# Side-chain choices in a minibinder for mycothiol acetyltransferase

The target is mycothiol acetyltransferase: MSSLRLATTDDLDRLLPLVAGFHAEAGIEQNDETRRGALTPLLEGSPHGAIWMIGPRVAPVGYVAVSFGWSIEFGGIDCFLDEIYVRNRVRGRGMGSEALAALSRALSDQGVKAMNLEVDSDNERVRALYERMGFQSRNRYHLMTHLF

The starting minibinder is: FNRTTLIILLIGLEFFLDDYKNNEEYKEAYKKIKKRYDDFKALSKKIKNDPELQRKEWNSYTKDYIEFLDILAKGGDKEAVDFKEFIKRMEKYL

Predicted starting complex, target first:
């Protein structure tokens, strides 16, 4: 069973290398100053999102970051799985999927209506994993981004 | 009274508390606060349209939770001290 713990400002130094590791693996170009600026409001308790640490309290191995919104379609508070990451050396043990399942159950118990995510269209293994967890593809739609 | 902040807090409090469910040293303290958490979680859904009562019940509940964290801190648990300070900081978003 994965240990999950809500990340706070005290976790920033442990969290930052994990986020940088995820960004490097995902091909996301960003520096630590920008990462710190994006993480700090969530760690301070902003209702826009939250981060949970995966693994032992003093030696976390990953994180799950979620943002919150409101869905008229689903009738209430929903969320978006923004980032999920487990260190390479401990992968293959199901820690990421167990953490996501536990968090999903807790969010459902609290009345959150849906969790959304993006998955690489070429990654059939990960898409199949999410489908087994209850996610359904919404193939009618494309994600479009307008940067400001 | 911000419902999203409450959801974040309650899930955080639940997962923190889960680390102690099989802990023999804190068994009685855990049982007491676990029941208190379950009761508050159920109540908070029923009173979501009454912000004065929500605040009153939240304050009562967090007092009990902080007492639990104080017990852990006296036993040397440094993360309980950090989590207590986090709860206080989150109050501004409620």
């Amino acid at each position: 069973m994965s240990s999950l713990r809500l990340a706070t400002t005290d976790d920033l130094d442990r969290l930052l290398p994990l986020v940088a590791g995820f960004h490097a693996e995902a091909g996301i170009e960003q520096n630590d100053e920008t990462r710190r600026g994006a993480l700090t409001p969530l760690l301070e308790g902003s209702p826009h999102g939250a981060i949970w640490m995966i693994g032992p309290r003093v030696a976390p191995v990953g994180y799950v970051a979620v943002s919150f919104g409101w869905s008229i379609e689903f009738g209430g508070i929903d969320c978006f799985l923004d980032e999920i990451y487990v260190r390479n050396r401990v992968r293959g043990r199901g820690m990421g999927s167990e953490a996501l399942a536990a968090l999903s159950r807790a969010l459902s118990d609290q009345g959150v209506k849906a969790m959304n995510l993006e998955v690489d269209s070429d990654n059939e293994r990960v898409r199949a994993l999410y489908e087994r967890m209850g996610f359904q593809s919404r193939n009618r739609y494309h994600l479009m981004t307008h940067l400001f | 009274f911000n419902r999203t902040t409450l959801i974040i807090l309650l899930i955080g409090l639940e997962f923190f508390l889960d680390d102690y469910k099989n802990n023999e040293e804190y068994k009685e303290a855990y049982k007491k606060i676990k029941k208190r958490y379950d009761d508050f979680k159920a109540l908070s859904k029923k009173i979501k349209n009454d912000p004065e009562l929500q605040r009153k019940e939240w304050n009562s509940y967090t007092k009990d939770y902080i007492e639990f964290l104080d017990i852990l801190a006296k036993g040397g648990d440094k993360e309980a001290v950090d989590f207590k300070e986090f709860i206080k900081r989150m109050e501004k978003y409620l």

All structures and binding changes here are computed predictions for each variant, not measurements.

## Helix 1 and the surface around target W52

Step 1 makes I11V and D19N in the binder, and predicted affinity holds about level. V11 keeps isoleucine's contacts with target W52, A106 and L107 but no longer reaches Q110. Neutral N19 gives up a salt bridge to target R57, while binder D82 gains one, which may compensate. The starting design remains the template, the best design so far and the basis for the next step.

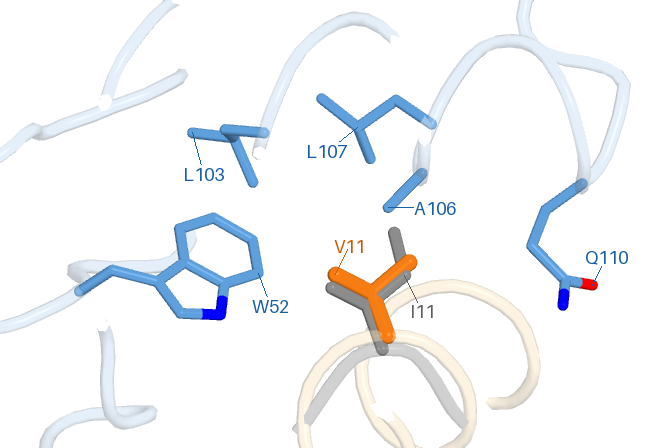
I11V with target W52, L103, A106, L107 and Q110, with the old side chain gray, the new one orange and target residues blue. Here and below, any dashes link polar atoms that lie close in one sampled model; the text goes by what most predictions agree on, which may be fewer bonds.

Step 2, R3L with F15Q, is expected to give a weaker binder. Binder F15 lies against a hydrophobic patch of target L4, W52, A102 and L103, and glutamine trades that packing for hydrogen bonds to W52 and the L6 backbone. Binder L3 still meets target I77 but loses arginine's hydrogen bonds to Q110. Either loss could matter, and neither mutation is kept.

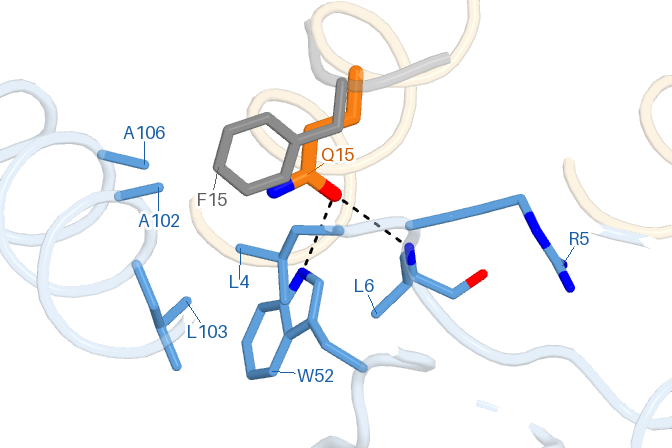
F15Q among target L4, L6, W52, A102 and L103.

In step 3, R3A and Y93T are predicted to be tolerated, with no gain to change the template. A3 only grazes target I77 and makes no hydrogen bonds to Q110, while T93 loses most of tyrosine's contact with the target's G45–P47 loop. The arginine's bonds therefore look dispensable, which points to F15Q as the likelier problem in step 2.

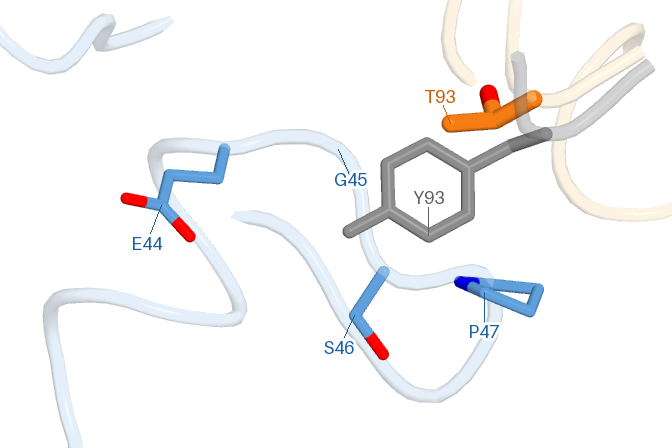
Y93T beside target E44, G45, S46 and P47.

Step 4 pairs F15W with D77L, and predicted affinity falls. Tryptophan covers the same target patch as phenylalanine and adds A106. Leucine, however, cannot keep binder D77's salt bridge to target R57, and binder Y20 loses its hydrogen bond to that arginine too. The cost could come from the bulkier ring or the thinner polar network.

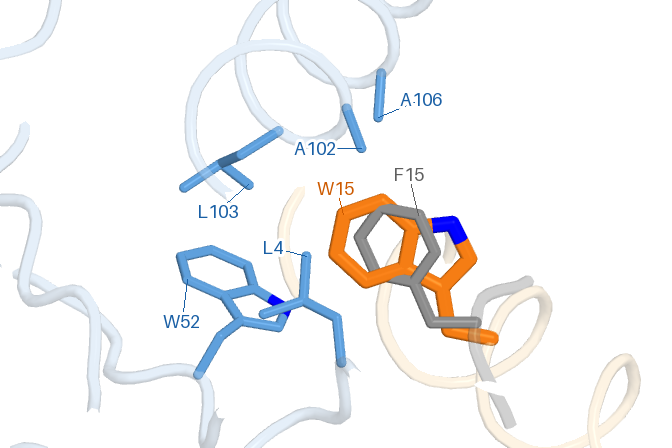
F15W against target L4, W52, A102, L103 and A106.

## Helix 4 near target D10, and the tip of helix 1

Step 5 introduces D82K and F86Q, which together are predicted to stabilize the complex. Binder D82 sits close to target D10, so lysine plausibly relieves a repulsion between two acids, although it comes near the target's positive R14. Q86 gives up phenylalanine's contact with target L6, stays against T8 and adds a hydrogen bond to the L43 backbone. The two contributions cannot be separated, and both mutations enter the template.

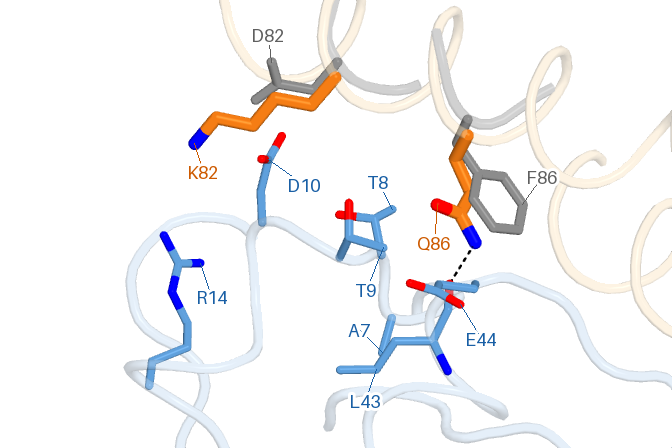
F86Q and D82K with target T8, D10, R14 and L43.

With R3Q and T4I in step 6, predicted affinity rises. Binder T4 touches target P47 and F68, and isoleucine extends that contact to I77, a sensible match for three nonpolar side chains. Q3 largely withdraws from target I77 and loses the hydrogen bond to the Q110 backbone. Better packing at position 4 is the likelier explanation, though it is not isolated. The template now carries R3Q, T4I, D82K and F86Q.

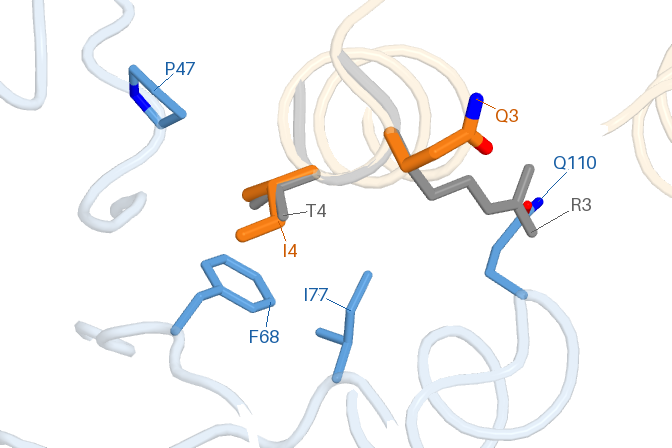
T4I and R3Q with target P47, F68, I77 and Q110.

## The middle of helix 1, from target W52 to R57

Step 7, I11W with R89Q, is predicted to be severely damaging. In the template, I11 fits among target W52, A106, L107 and Q110, and binder R89 hydrogen bonds to target T9. The variant cannot be placed reliably on the target, so there are no new contacts to interpret. An indole may simply be too large for the space isoleucine fills.

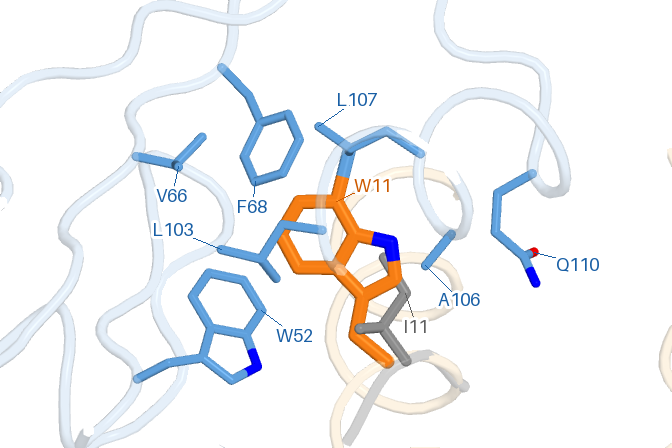
I11W with target W52, F68, A106, L107 and Q110.

Step 8 combines G12W and F15V, and predicted affinity drops sharply. W12 gains packing on target L6 and T8, but V15 retains only L4 from its patch. Binder I11 also loses target W52, and binder F16 loses target R57. A large side chain in place of glycine may push the helix away just as valine leaves the neighboring patch underfilled.

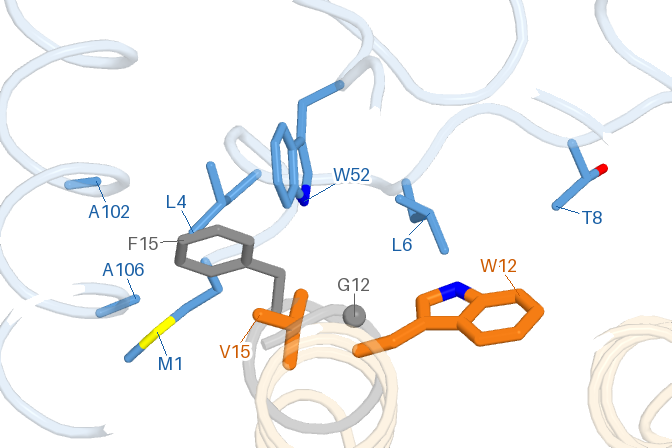
F15V and G12W with target L4, L6, T8, W52 and A102.

A weaker binder is expected from step 9, F16D with M90L. D16 forms a salt bridge to target R57 in place of phenylalanine's packing and backbone hydrogen bond, while binder D77 loses its own bridge to that residue. L90 touches target G45 just as methionine does. This suggests that another acid near target R57 is a poor trade for the aromatic ring.

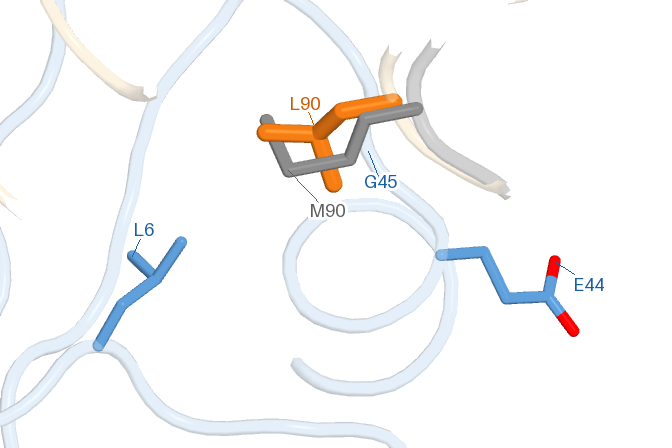
M90L beside target L6, E44 and G45.

## The target's G45–P47 loop and the adjoining strands

Step 10 makes I4M and Y93N, a pair predicted to destabilize the complex. Methionine keeps target P47 and F68 but touches G69 instead of I77. N93 replaces tyrosine's packing along the target loop with a hydrogen bond to the G45 backbone. Both positions give up contacts, so this step alone cannot assign the cost.

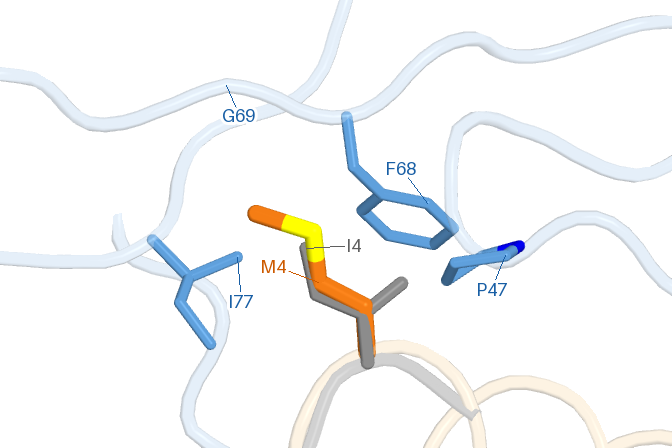
I4M with target P47, F68, G69 and I77.

In step 11, G12A and F15E lower predicted affinity. Alanine gains a contact with target L6, but glutamate only brushes L4, R5, L6 and W52, and binder F16 and D19 stop packing against target R57. A carboxylate is costly to bury, so it probably makes a poor substitute for the ring on this hydrophobic surface.

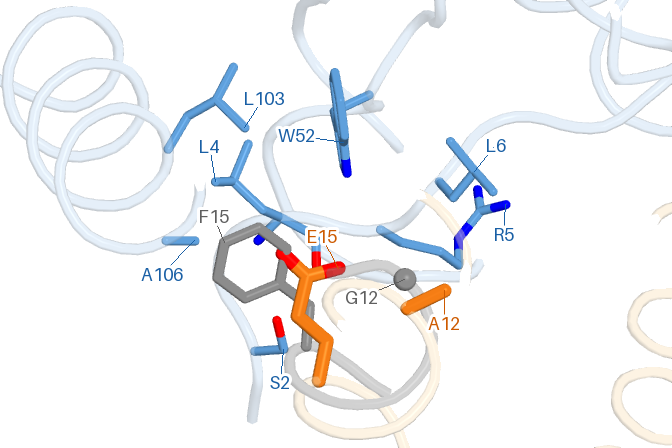
F15E and G12A with target L4, R5, L6 and W52.

Step 12, I8F with R89N, is expected to bind more weakly. Binder I8 rests on target L6, A50 and F68, and phenylalanine adds G45, S46 and W52. N89 loses the hydrogen bond to target T9 and most of the contact with T9 and E44. Touching more residues need not mean fitting better: the ring may crowd the site, or losing arginine may outweigh any gain.

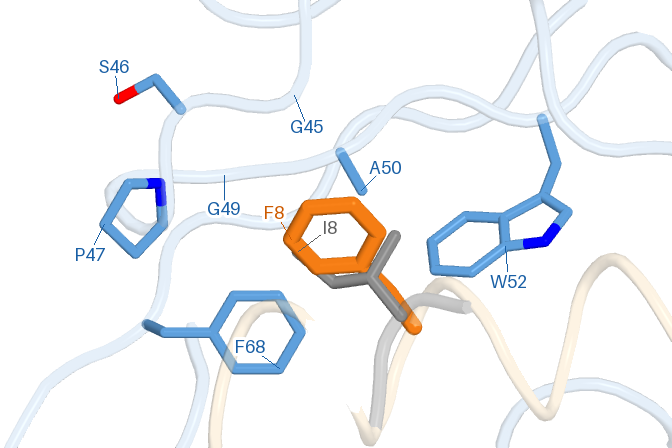
I8F among target G45, S46, A50, W52 and F68.

T5V and Y93N, in step 13, leave predicted affinity essentially unchanged, and the template stays. Valine settles against target P47, which threonine hardly reaches, while N93 swaps ring packing for hydrogen bonds to the target backbone at E44 and G45. This makes I4M the more likely culprit in step 10, unless valine is offsetting a loss here.

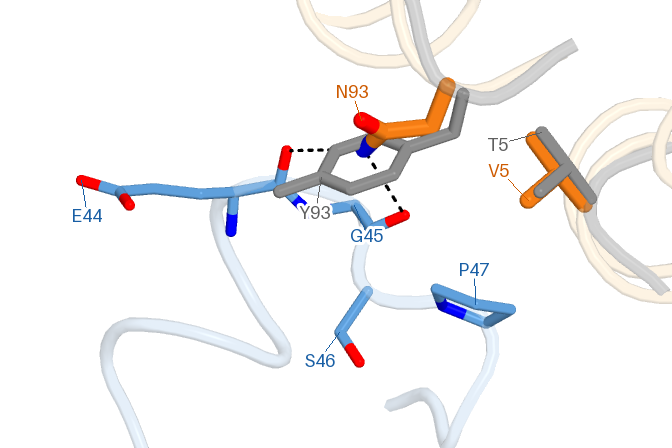
Y93N and T5V along target E44, G45, S46 and P47.

## The hydrophobic patches around target L4 and F68

Step 14 brings F15M and F83P, and the pair is predicted to be damaging. Methionine is hydrophobic, yet it holds only target L4, letting go of W52, A102, L103 and A106. Proline removes binder F83's contact with target L6 and may also distort helix 4, since it lacks the backbone NH that helical hydrogen bonding needs.

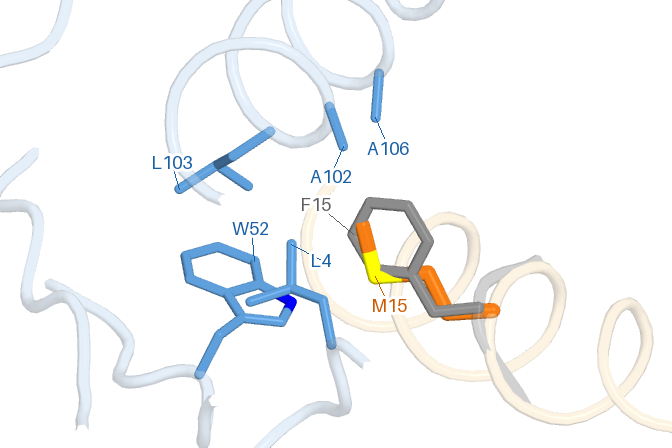
F15M with target L4, W52, A102, L103 and A106.

With N2F and I4V in step 15, predicted affinity falls. Binder N2 only skims target P47, and F2 finds no lasting contact. V4 meets the same target P47, F68 and I77 as isoleucine. The contacts do not explain this result, although valine may fill the site less completely.

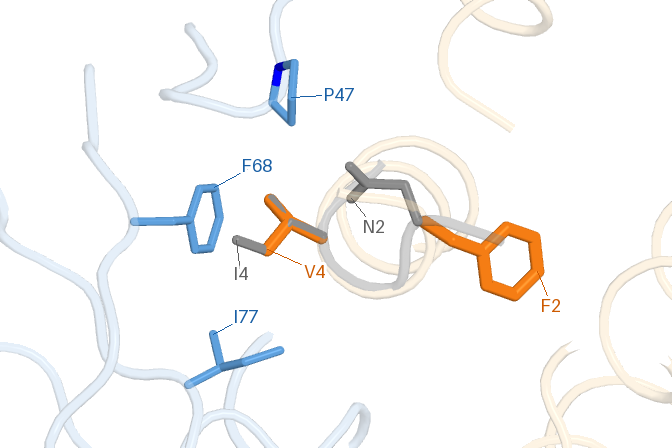
I4V and N2F with target P47, F68 and I77.

Step 16, F15I plus R89L, is predicted to destabilize the complex. Like valine and methionine, isoleucine at position 15 reaches only target L4, suggesting that it takes an aromatic ring to span the patch. L89 stays against target E44 but loses both the packing and the hydrogen bond at T9, which may add to the cost.

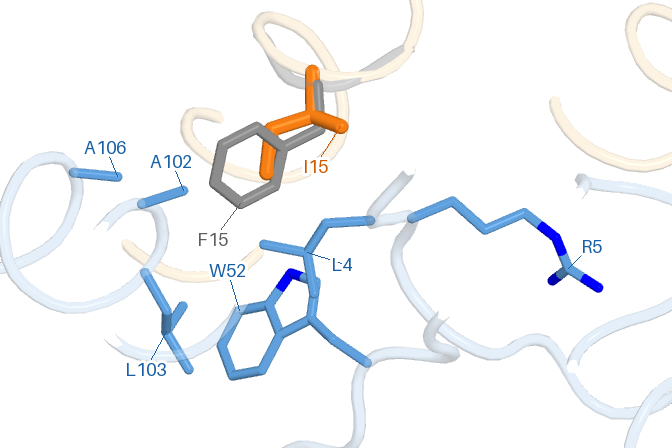
F15I with target L4, W52, A102, L103 and A106.

Step 17 tries I8K and R89Y, and a far weaker binder is expected. Lysine hydrogen bonds to the target backbone at G45, S46 and G49, but it loses L6 and brings a charge into the site lined by A50 and F68. Those bonds probably fail to repay the cost of stripping water from the amine. Y89 also loses arginine's hydrogen bond to target T9.

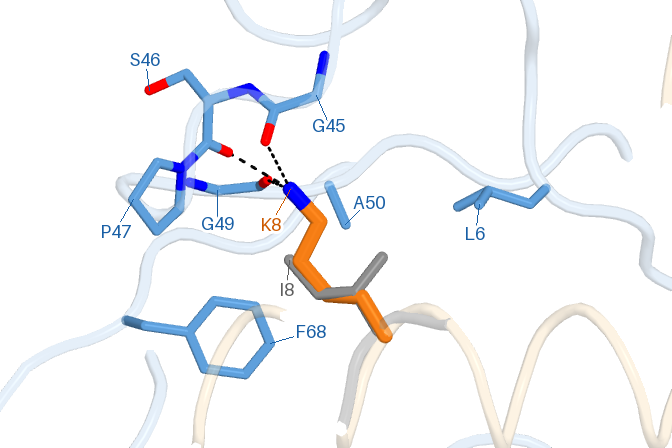
I8K among target L6, G45, S46, G49, A50 and F68.

In step 18, I8F with R89A, predicted affinity falls steeply. F8 makes the same contacts as in step 12, while A89 leaves target T9 altogether and hardly reaches E44. Binder F15 also loses target A102. Since only position 89 differs from the step 12 variant, the larger drop suggests that this side chain matters, at least alongside F8.

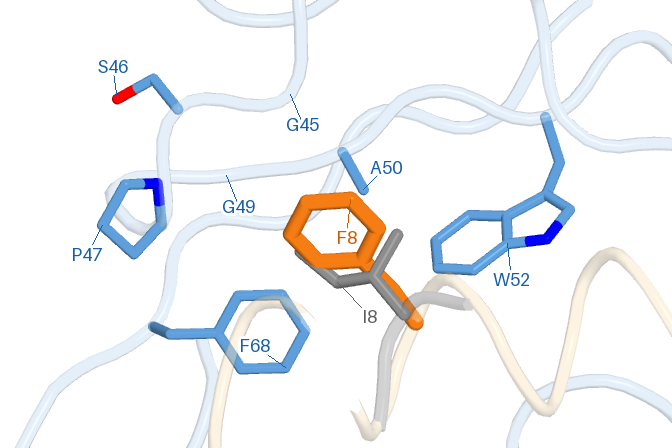
I8F with target G45, S46, P47, A50, W52 and F68.

## The interface as a whole

The best design is the template from step 6, carrying R3Q, T4I, D82K and F86Q. Its interface is predicted with confidence, and it is expected to be a far stronger binder than the start.

Its sequence is: FNQITLIILLIGLEFFLDDYKNNEEYKEAYKKIKKRYDDFKALSKKIKNDPELQRKEWNSYTKDYIEFLDILAKGGDKEAVKFKEQIKRMEKYL

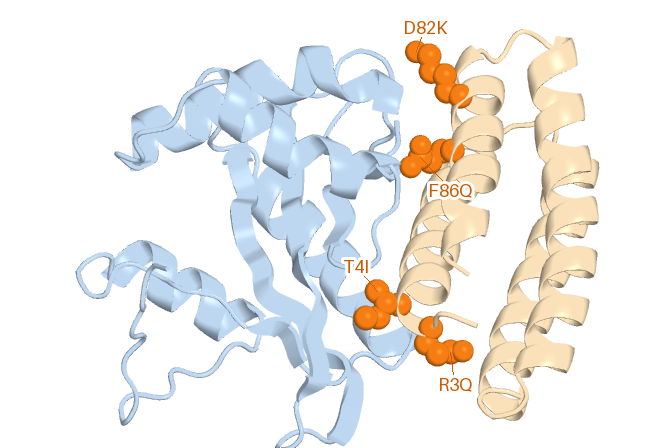
The whole final complex, with the target pale blue, the binder pale orange and side chains that differ from the start as orange spheres.

Because mutations come in pairs, preferences at single positions are inferences. The predictions favor a closely fitted hydrophobic stripe on binder helix 1: I4 on target P47, F68 and I77; I8 on target L6, A50 and F68; I11 on target W52, A106 and L107; and F15 across target L4, W52, A102, L103 and A106. Every variant that replaces F15 has lower predicted affinity, whereas valine appears tolerated at position 11.

Around that stripe, they favor keeping binder F16, Y20 and D77 on target R57. On helix 4 they favor lysine over an acid at 82 near target D10, together with glutamine at 86 for the target's L43 backbone and arginine at 89 for its T9. Binder positions 3, 19 and 93 look more forgiving. The changes to avoid, by these predictions, are tryptophan at 11 or 12, a ring or a charge at 8, a polar or aliphatic replacement at 15, and proline at 83.